# A minibinder for a Glycomyces dehydratase, change by change

The starting design is a helical minibinder of 67 residues that lays its third helix against a largely helical face of its target, a putative pterin-4-alpha-carbinolamine dehydratase from Glycomyces.

Starting design: QNFEVLNSFSKEMQEVLKEFVSLKDLRKKVRGHDEEDAAIVLRMVELLEIMEDDGIDVKDAVKQYRQ

Target: MSDQPLTEAEIELALSELPGWSHVDDRLERTWSFGGHLQALAAATAIGLLNEQRNHHSDLAVNYDKLTVATTTHSAGHKVSAKDIDLATAVSLLLD

Predicted structure:
């Protein structure tokens, strides 16, 4: 099933192709810096739109000029699954 | 192999990919200092959705386009 938790080895392999992302507290996380608050908010809105399209949501935290994106899979027991890797990949395509 | 993937795209999807890559490159040049950055990212989300709805693996497509 696509919701199955990934092993630590699988996560480490995936992260080798996702610079800036970390596996912390059973979540994939990355923080991005922008030129100002508006740009960070706009990025958060864009990621929110992406999340809705994928029916897979992430936690979004905006702190002035920074956006932190964190993702985990509820149906995988709050563990990282392939869905989180796919989301992280799309976010990086958009924001890198 | 990668050439075959790009050549299988419709001309419309090839133009969408080209615009997506162009916007991505523009963002890198003006990152953090362009008042239009918000609009650029939102446009890129739209283009990404169009390509994904067509079944395109966009990460691979971008990589192949840049070869």
């Amino acid at each position: 099933m696509s919701d199955q938790p990934l092993t630590e080895a699988e996560i480490e392999l995936a992260l080798s192709e996702l610079p800036g992302w970390s596996h912390v507290d059973d979540r994939l996380e990355r923080t991005w810096s922008f030129g100002g608050h508006l740009q960070a908010l706009a990025a958060a809105t864009a990621i929110g739109l992406l999340n809705e399209q994928r029916n897979h949501h992430s936690d979004l935290a905006v702190n002035y000029d920074k956006l932190t994106v964190a993702t985990t899979t509820h149906s995988a027991g709050h563990k990282v699954s392939a869905k989180d890797i796919d989301l992280a990949t799309a976010v990086s395509l958009l924001l890198d | 192999q990668n050439f075959e993937v790009l050549n299988s795209f419709s001309k419309e999807m090839q133009e969408v990919l080209k615009e997506f890559v162009s916007l991505k490159d523009l963002r890198k040049k003006v990152r953090g200092h362009d008042e239009e950055d918000a609009a650029i990212v939102l446009r890129m989300v739209e283009l990404l959705e169009i390509m994904e709805d067509d079944g395109i693996d966009v990460k691979d497509a971008v990589k192949q386009y840049r070869q």

In the middle of the interface, binder residues L42, M44, V45 and L48 cover a nonpolar patch formed by target A46, L49 and L94. Beside them, binder E49 hydrogen-bonds to target Q53, and binder E52 forms a salt bridge with target R54. The binder's second helix offers K24 and R27 to the backbone of the target's C-terminal end, while its fourth rests V58 and K59 on target L93 and T89.

Every structure here, like every rise, fall or lack of change in binding, is a computed estimate rather than a measurement. Each design is compared with its parent, the best design up to that point. Residues belong to the binder unless marked as the target's.

## The loops, the central helix and the target's C-terminal end

What does Q1→M + H33→D do to the starting design?

The pair is predicted to diminish binding. Both positions lie in loops with no lasting hold on the target, and the new design cannot be placed reliably, so the contacts leave the decline unexplained.

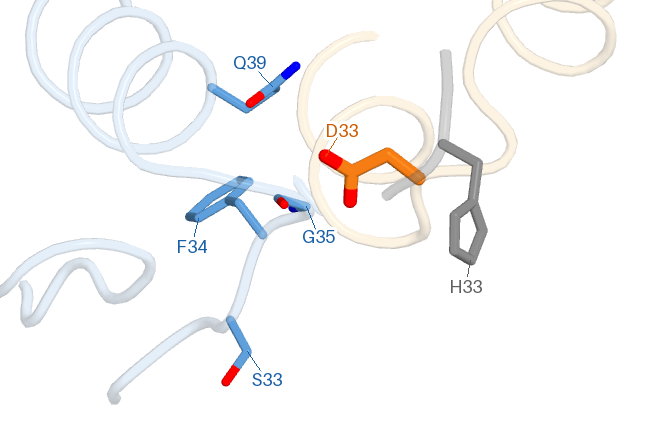
H33→D is overlaid on the parent's pose near target S33, F34, G35 and Q39, with the old side chain gray, the new one orange and target residues blue. Throughout, dashed lines are the polar contacts of just the one model drawn; the description keeps to bonds found in a majority of the models.

How does L42→F + E52→P fare in the third helix?

Computed binding goes down, and the binder's placement becomes uncertain. In the parent, L42 lies against target A46 and E52 pairs with target R54. Proline removes the charge and tends to disrupt helices, while phenylalanine may crowd the surface. Either could be responsible.

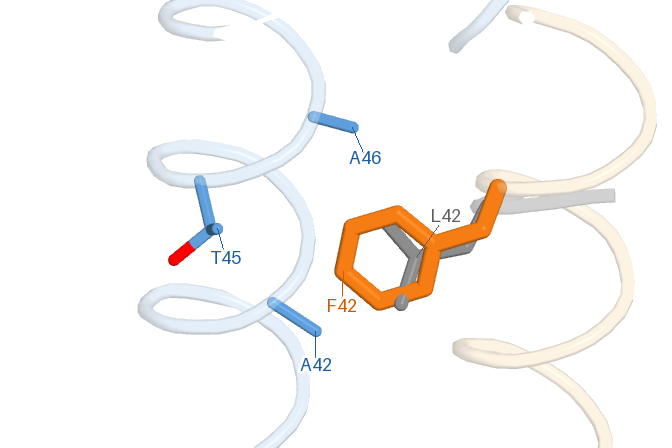
L42→F is shown with target A42, T45 and A46.

Does K24→R matter in the second helix?

Computed binding stays about level, and the parent is kept. Lysine hydrogen-bonds to the backbone of target L93 and D96. Arginine retains the bond to target L93, while E49 loses its bond to target Q53. Both side chains are long, positive hydrogen-bond donors, which may explain the tolerance.

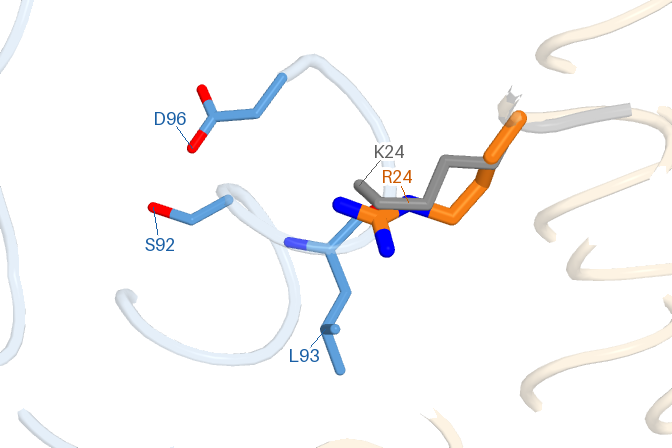
K24→R appears beside target S92, L93 and D96.

What comes of E49→I in the third helix?

It is predicted to boost binding greatly, and this design becomes the parent. Glutamate's hydrogen bond to target Q53 disappears, but isoleucine still touches that residue and also reaches target L49 and L50. These leucines probably favor a nonpolar neighbor over a charge that is costly to bury. Farther along the helix, D34 and D37 meet target Q39 and A38 meets target L38, although R27 and L48 give up contacts around target L94 and L95.

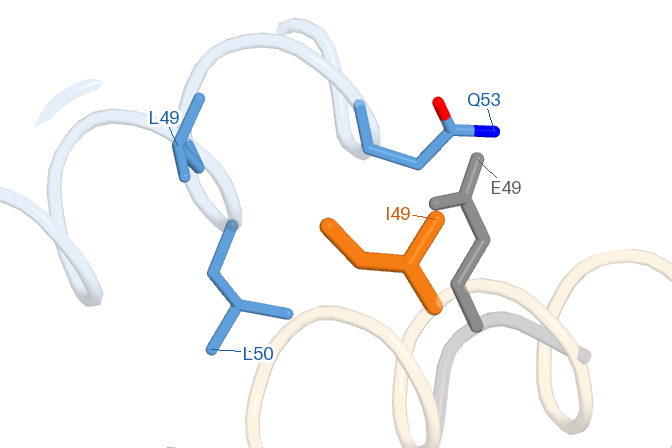
E49→I is drawn with target L49, L50 and Q53.

What happens with K24→F + V41→M?

Computed binding goes down sharply. Phenylalanine leans on target D96, but its ring cannot make lysine's hydrogen bonds to the target backbone. In the third helix, methionine reaches target F34, Q39 and A43, where valine only grazed the surface, while L42 and M44 lose contact with target A42 and L94. Lost bonds, displaced neighbors or both may account for the drop.

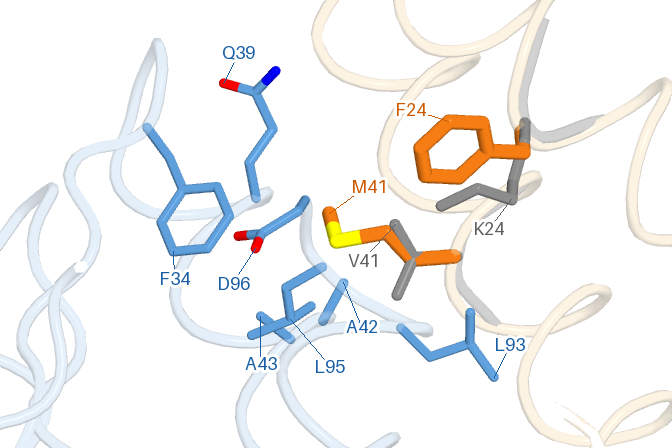
K24→F + V41→M is shown among target F34, Q39, A43, L93 and D96.

And with K24→W + D53→T?

This pair is expected to hurt badly. Tryptophan rests on target D96 and bonds to its backbone, but the bond to target L93 is gone. In the third helix, threonine preserves aspartate's hydrogen bond to target Q53. Losing the flexible, positive lysine near the target's acidic end is a plausible cause, though position 53 loses a charge too.

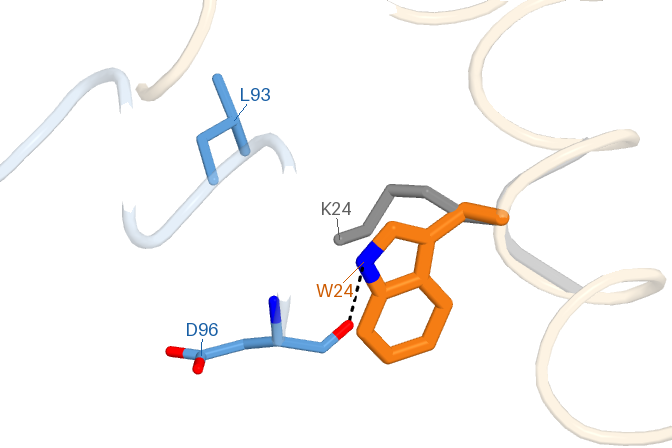
K24→W sits beside target L93 and D96.

How does the parent respond to R27→Y + E52→D?

The changes are predicted to diminish binding greatly. R27 hydrogen-bonds to the backbone of target L95, whereas tyrosine merely brushes target F34, L94 and L95. The shorter aspartate keeps the salt bridge to target R54, so suspicion falls on the loss of arginine, although neither change is tested alone. New contacts from V41 to target A42 and L94 do not compensate.

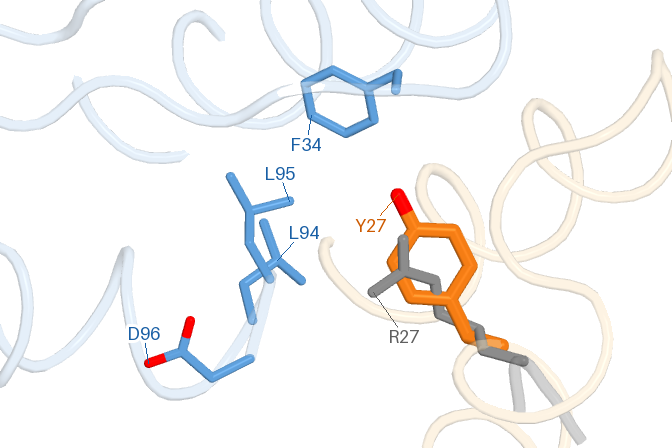
R27→Y is pictured with target F34, L94, L95 and D96.

## The nonpolar face and its surroundings

What is the effect of A38→V, early in the third helix?

It is expected to hurt. Alanine touches target L38, and valine extends to target Q39 and A42 as well. However, E35 comes away from target L38, and L42 from target A42 and T45. The branched side chain may prop apart helices that alanine lets sit close.

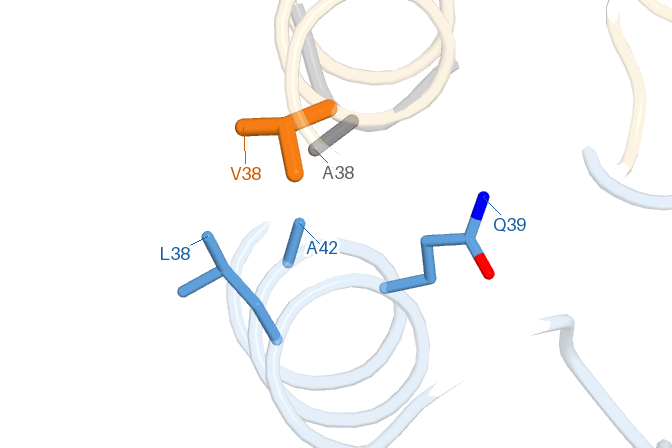
A38→V faces target L38, Q39 and A42.

Where does F20→G lead?

Computed binding goes down steeply, with no dependable bound arrangement. F20 reaches from the second helix to target L93. Glycine removes that nonpolar surface and makes the backbone more flexible, so both the interface and the binder's fold may suffer.

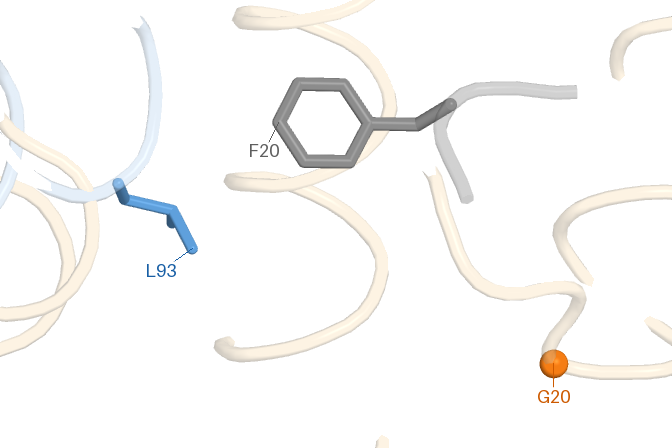
F20→G is overlaid on the parent's pose next to target L93.

What about V16→I, in the same helix?

It is expected to make little difference and is not carried forward. Neither side chain makes sustained contact with the target, which fits a neutral result. D34, E35 and D37 lose some packing around target L38 and Q39 without evident cost.

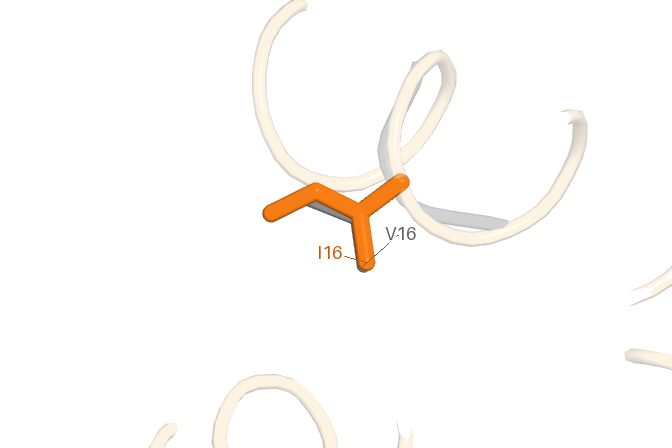
V16→I is shown with no target residue close enough to draw.

How does V58→L play out in the fourth helix?

Leucine is predicted to diminish binding. Valine sits against target L93, but its larger replacement only skims it. L48 shifts from target L50 to target L94, V62 meets target L93, and K59 gains a salt bridge to target E17. Valine's compact shape may matter more than these additions.

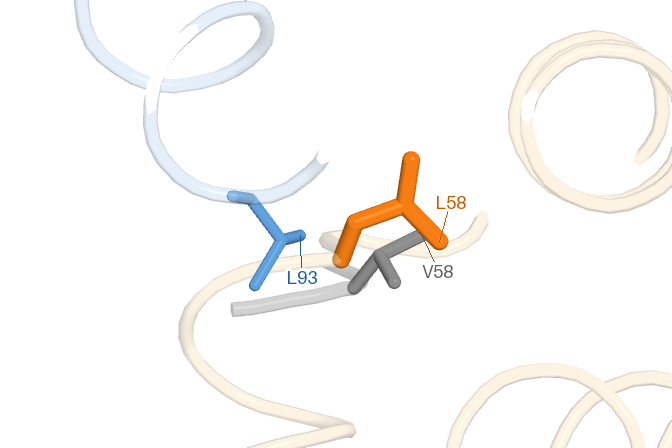
V58→L appears with target L93.

What does I49→R do?

Computed binding goes down. Arginine still lies along target L49 and Q53 and adds hydrogen bonding to the latter, but it loses isoleucine's contact with target L50. As with the original glutamate, bonding to target Q53 seems a poor substitute for covering the leucines.

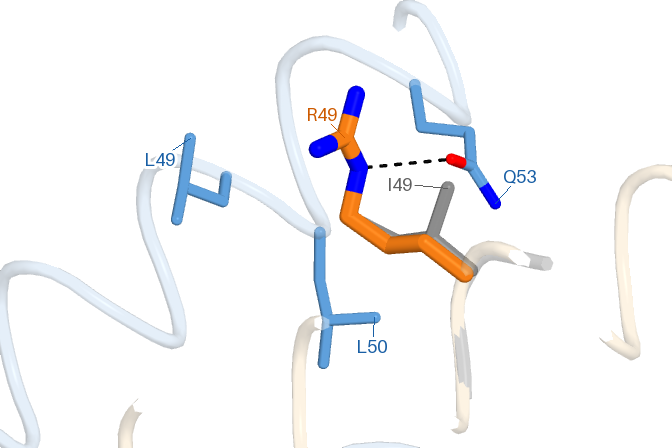
I49→R is drawn beside target L49, L50 and Q53.

What follows from V41→I?

This change is expected to help, and the design becomes the parent. Valine lightly touches target A42, A43, A46, L94 and L95, and isoleucine extends that loose contact to target F34 and Q39. The extra carbon may fill a nonpolar hollow more fully, though no firm new contact confirms it.

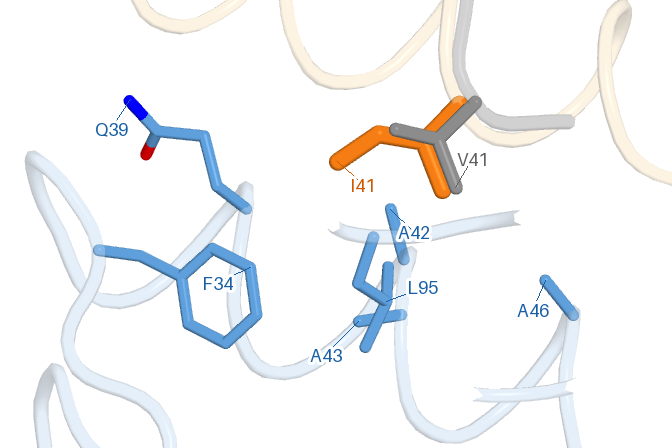
V41→I is shown among target F34, Q39, A42, A43, A46 and L95.

How does M44→N + K59→E turn out?

The pair is predicted to diminish binding severely, and the design finds no convincing position on the target. In the parent, M44 covers target L94 and K59 rests on target T89. Asparagine is short and polar for a leucine partner, and glutamate could be repelled by target E17. Their effects cannot be separated here.

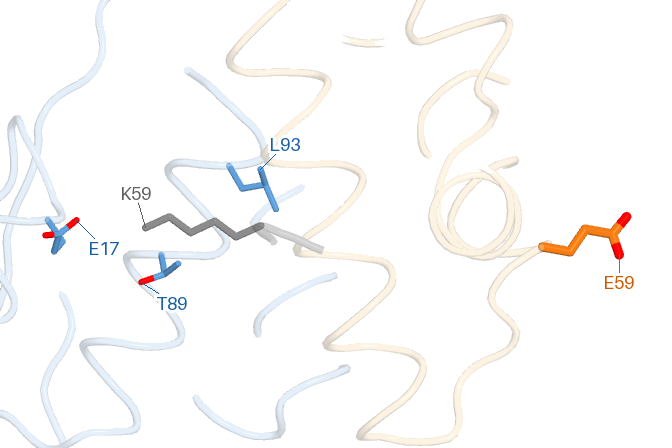
K59→E is overlaid on the parent's pose near target E17, T89 and L93.

## Around target F34 and Q39

What does F9→L + D37→A bring?

Computed binding goes up, and both changes pass into the new parent. Position 9, in a loop, has no stable target contact before or after. In the third helix, alanine touches target Q39 as aspartate did. Elsewhere, R31 gains hydrogen bonds to the backbone of target S33 and F34, and R27 settles against target L95. A small, uncharged residue at 37 may let this region close up, but an effect of L9 on the fold is also possible.

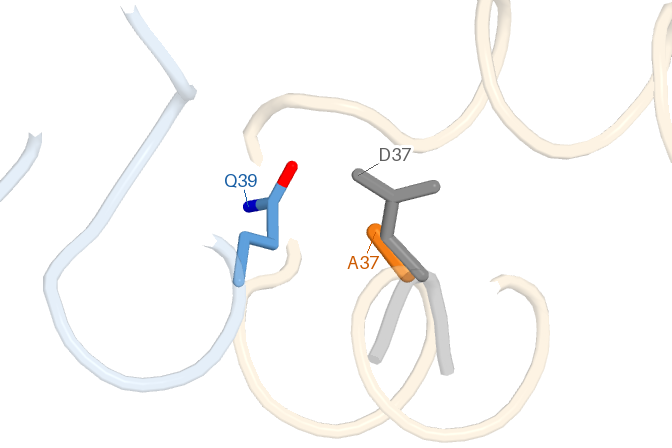
D37→A is pictured with target Q39.

What is the result of R31→K + D34→V?

Together they are expected to hurt greatly, and the modelled complex becomes unreliable. In the parent, the loop residue R31 bonds to the backbone of target S33 and F34 and lies over target F34 and G35. D34, opening the third helix, bonds to the backbone of target H37, L38 and Q39, apparently capping the start of a target helix. Valine's side chain cannot accept those bonds, and lysine lacks arginine's broad donor group, so either loss could matter.

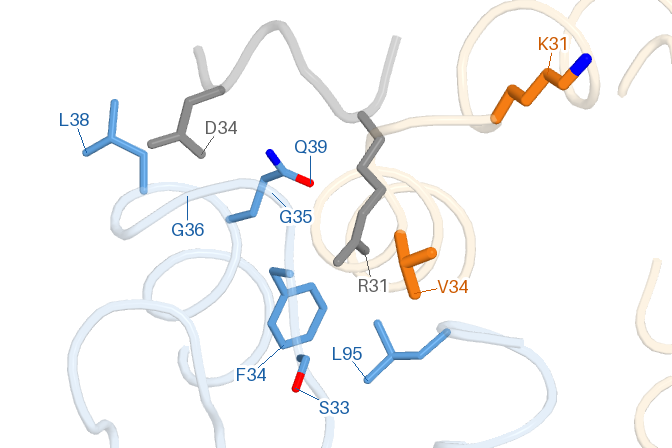
R31→K + D34→V is overlaid on the parent's pose beside target S33, F34, G35, G36, L38 and Q39.

How does F20→Y + I41→W compare?

Computed binding goes down by a wide margin, leaving no trustworthy placement. In this parent, I41 nestles against target F34, Q39 and A42, a space that tryptophan probably overfills. Tyrosine also adds a polar hydroxyl to the ring that meets target L93, and may share the blame.

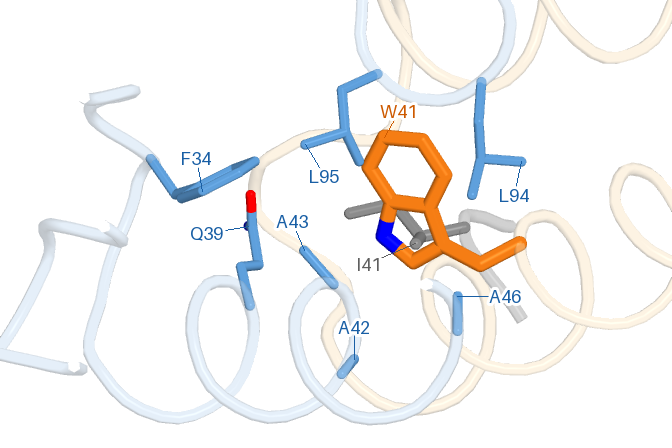
I41→W is drawn among target F34, Q39, A42, A43, A46, L94 and L95.

## The flanks near target Q53 and T89

What happens with I49→F?

Phenylalanine is predicted to diminish binding greatly, and how the design would sit is unclear. Isoleucine fits against target L49, L50 and Q53, where a rigid ring may be too bulky. Nonpolar character alone appears insufficient.

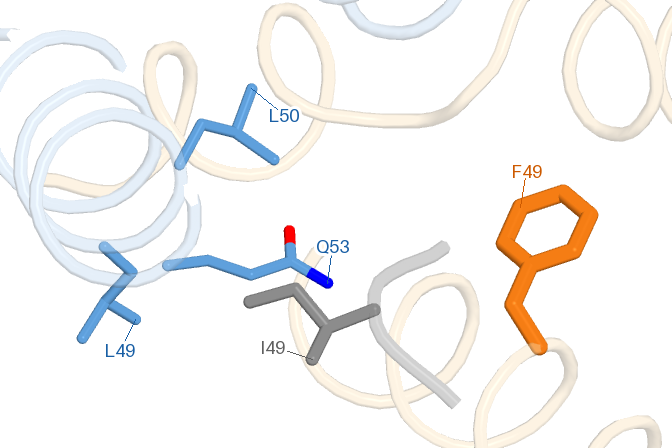
I49→F is overlaid on the parent's pose with target L49, L50 and Q53.

Does K59→L alter the picture?

Computed binding is essentially unchanged, so the parent stays. By now lysine makes only glancing contact with target E17, T89 and L93, and leucine is similarly loose against the latter two. This edge position seems not to need its positive charge.

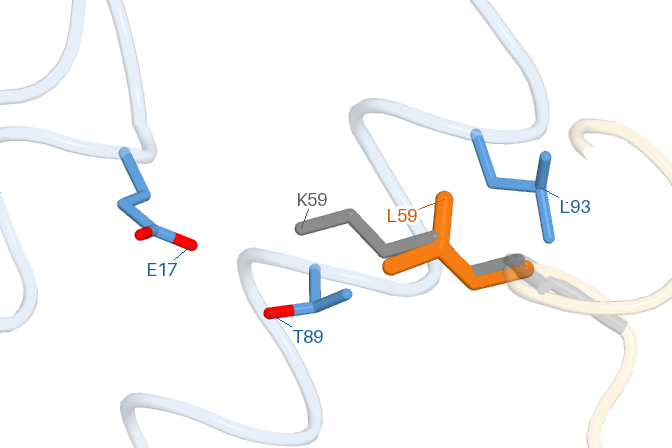
K59→L appears near target E17, T89 and L93.

## The whole interface

The best design overall carries F9→L + D37→A + V41→I + E49→I. Its computed binding is far above that of the starting design, and its interface is predicted with confidence.

Final design: QNFEVLNSLSKEMQEVLKEFVSLKDLRKKVRGHDEEAAAIILRMVELLIIMEDDGIDVKDAVKQYRQ

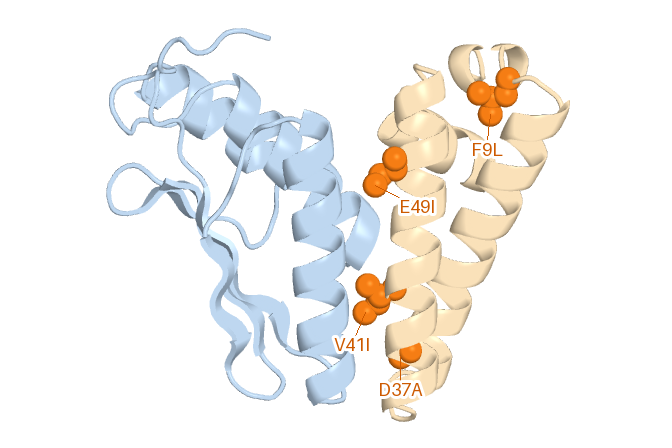
The final complex shows the target in pale blue and the binder in pale orange, with side chains that differ from the start as orange spheres.

The predictions favor a closely fitted nonpolar face on the binder's third helix. Single changes support isoleucine at 49 against target L49 and L50, isoleucine at 41 near target F34 and A42, and a small alanine at 38. L42, M44, V45 and L48 complete that face, while F20 and a compact V58 cover target L93. Alanine at 37 is favored together with leucine at 9.

Around this center, the favored designs keep polar side chains that bond to the target's backbone: lysine or arginine at 24, arginine at 27 and 31, and aspartate at 34. E52 adds the salt bridge to target R54. The case for these is less direct, since it rests mostly on paired changes. Positions 16 and 59 show some latitude.

The predictions argue against a charge or an aromatic ring at 49, extra bulk at 38 or 58, and glycine at 20. With less certainty about the individual cause, they also disfavor aromatics at 24, 27, 41 or 42, a short polar residue at 44, and proline within the third helix.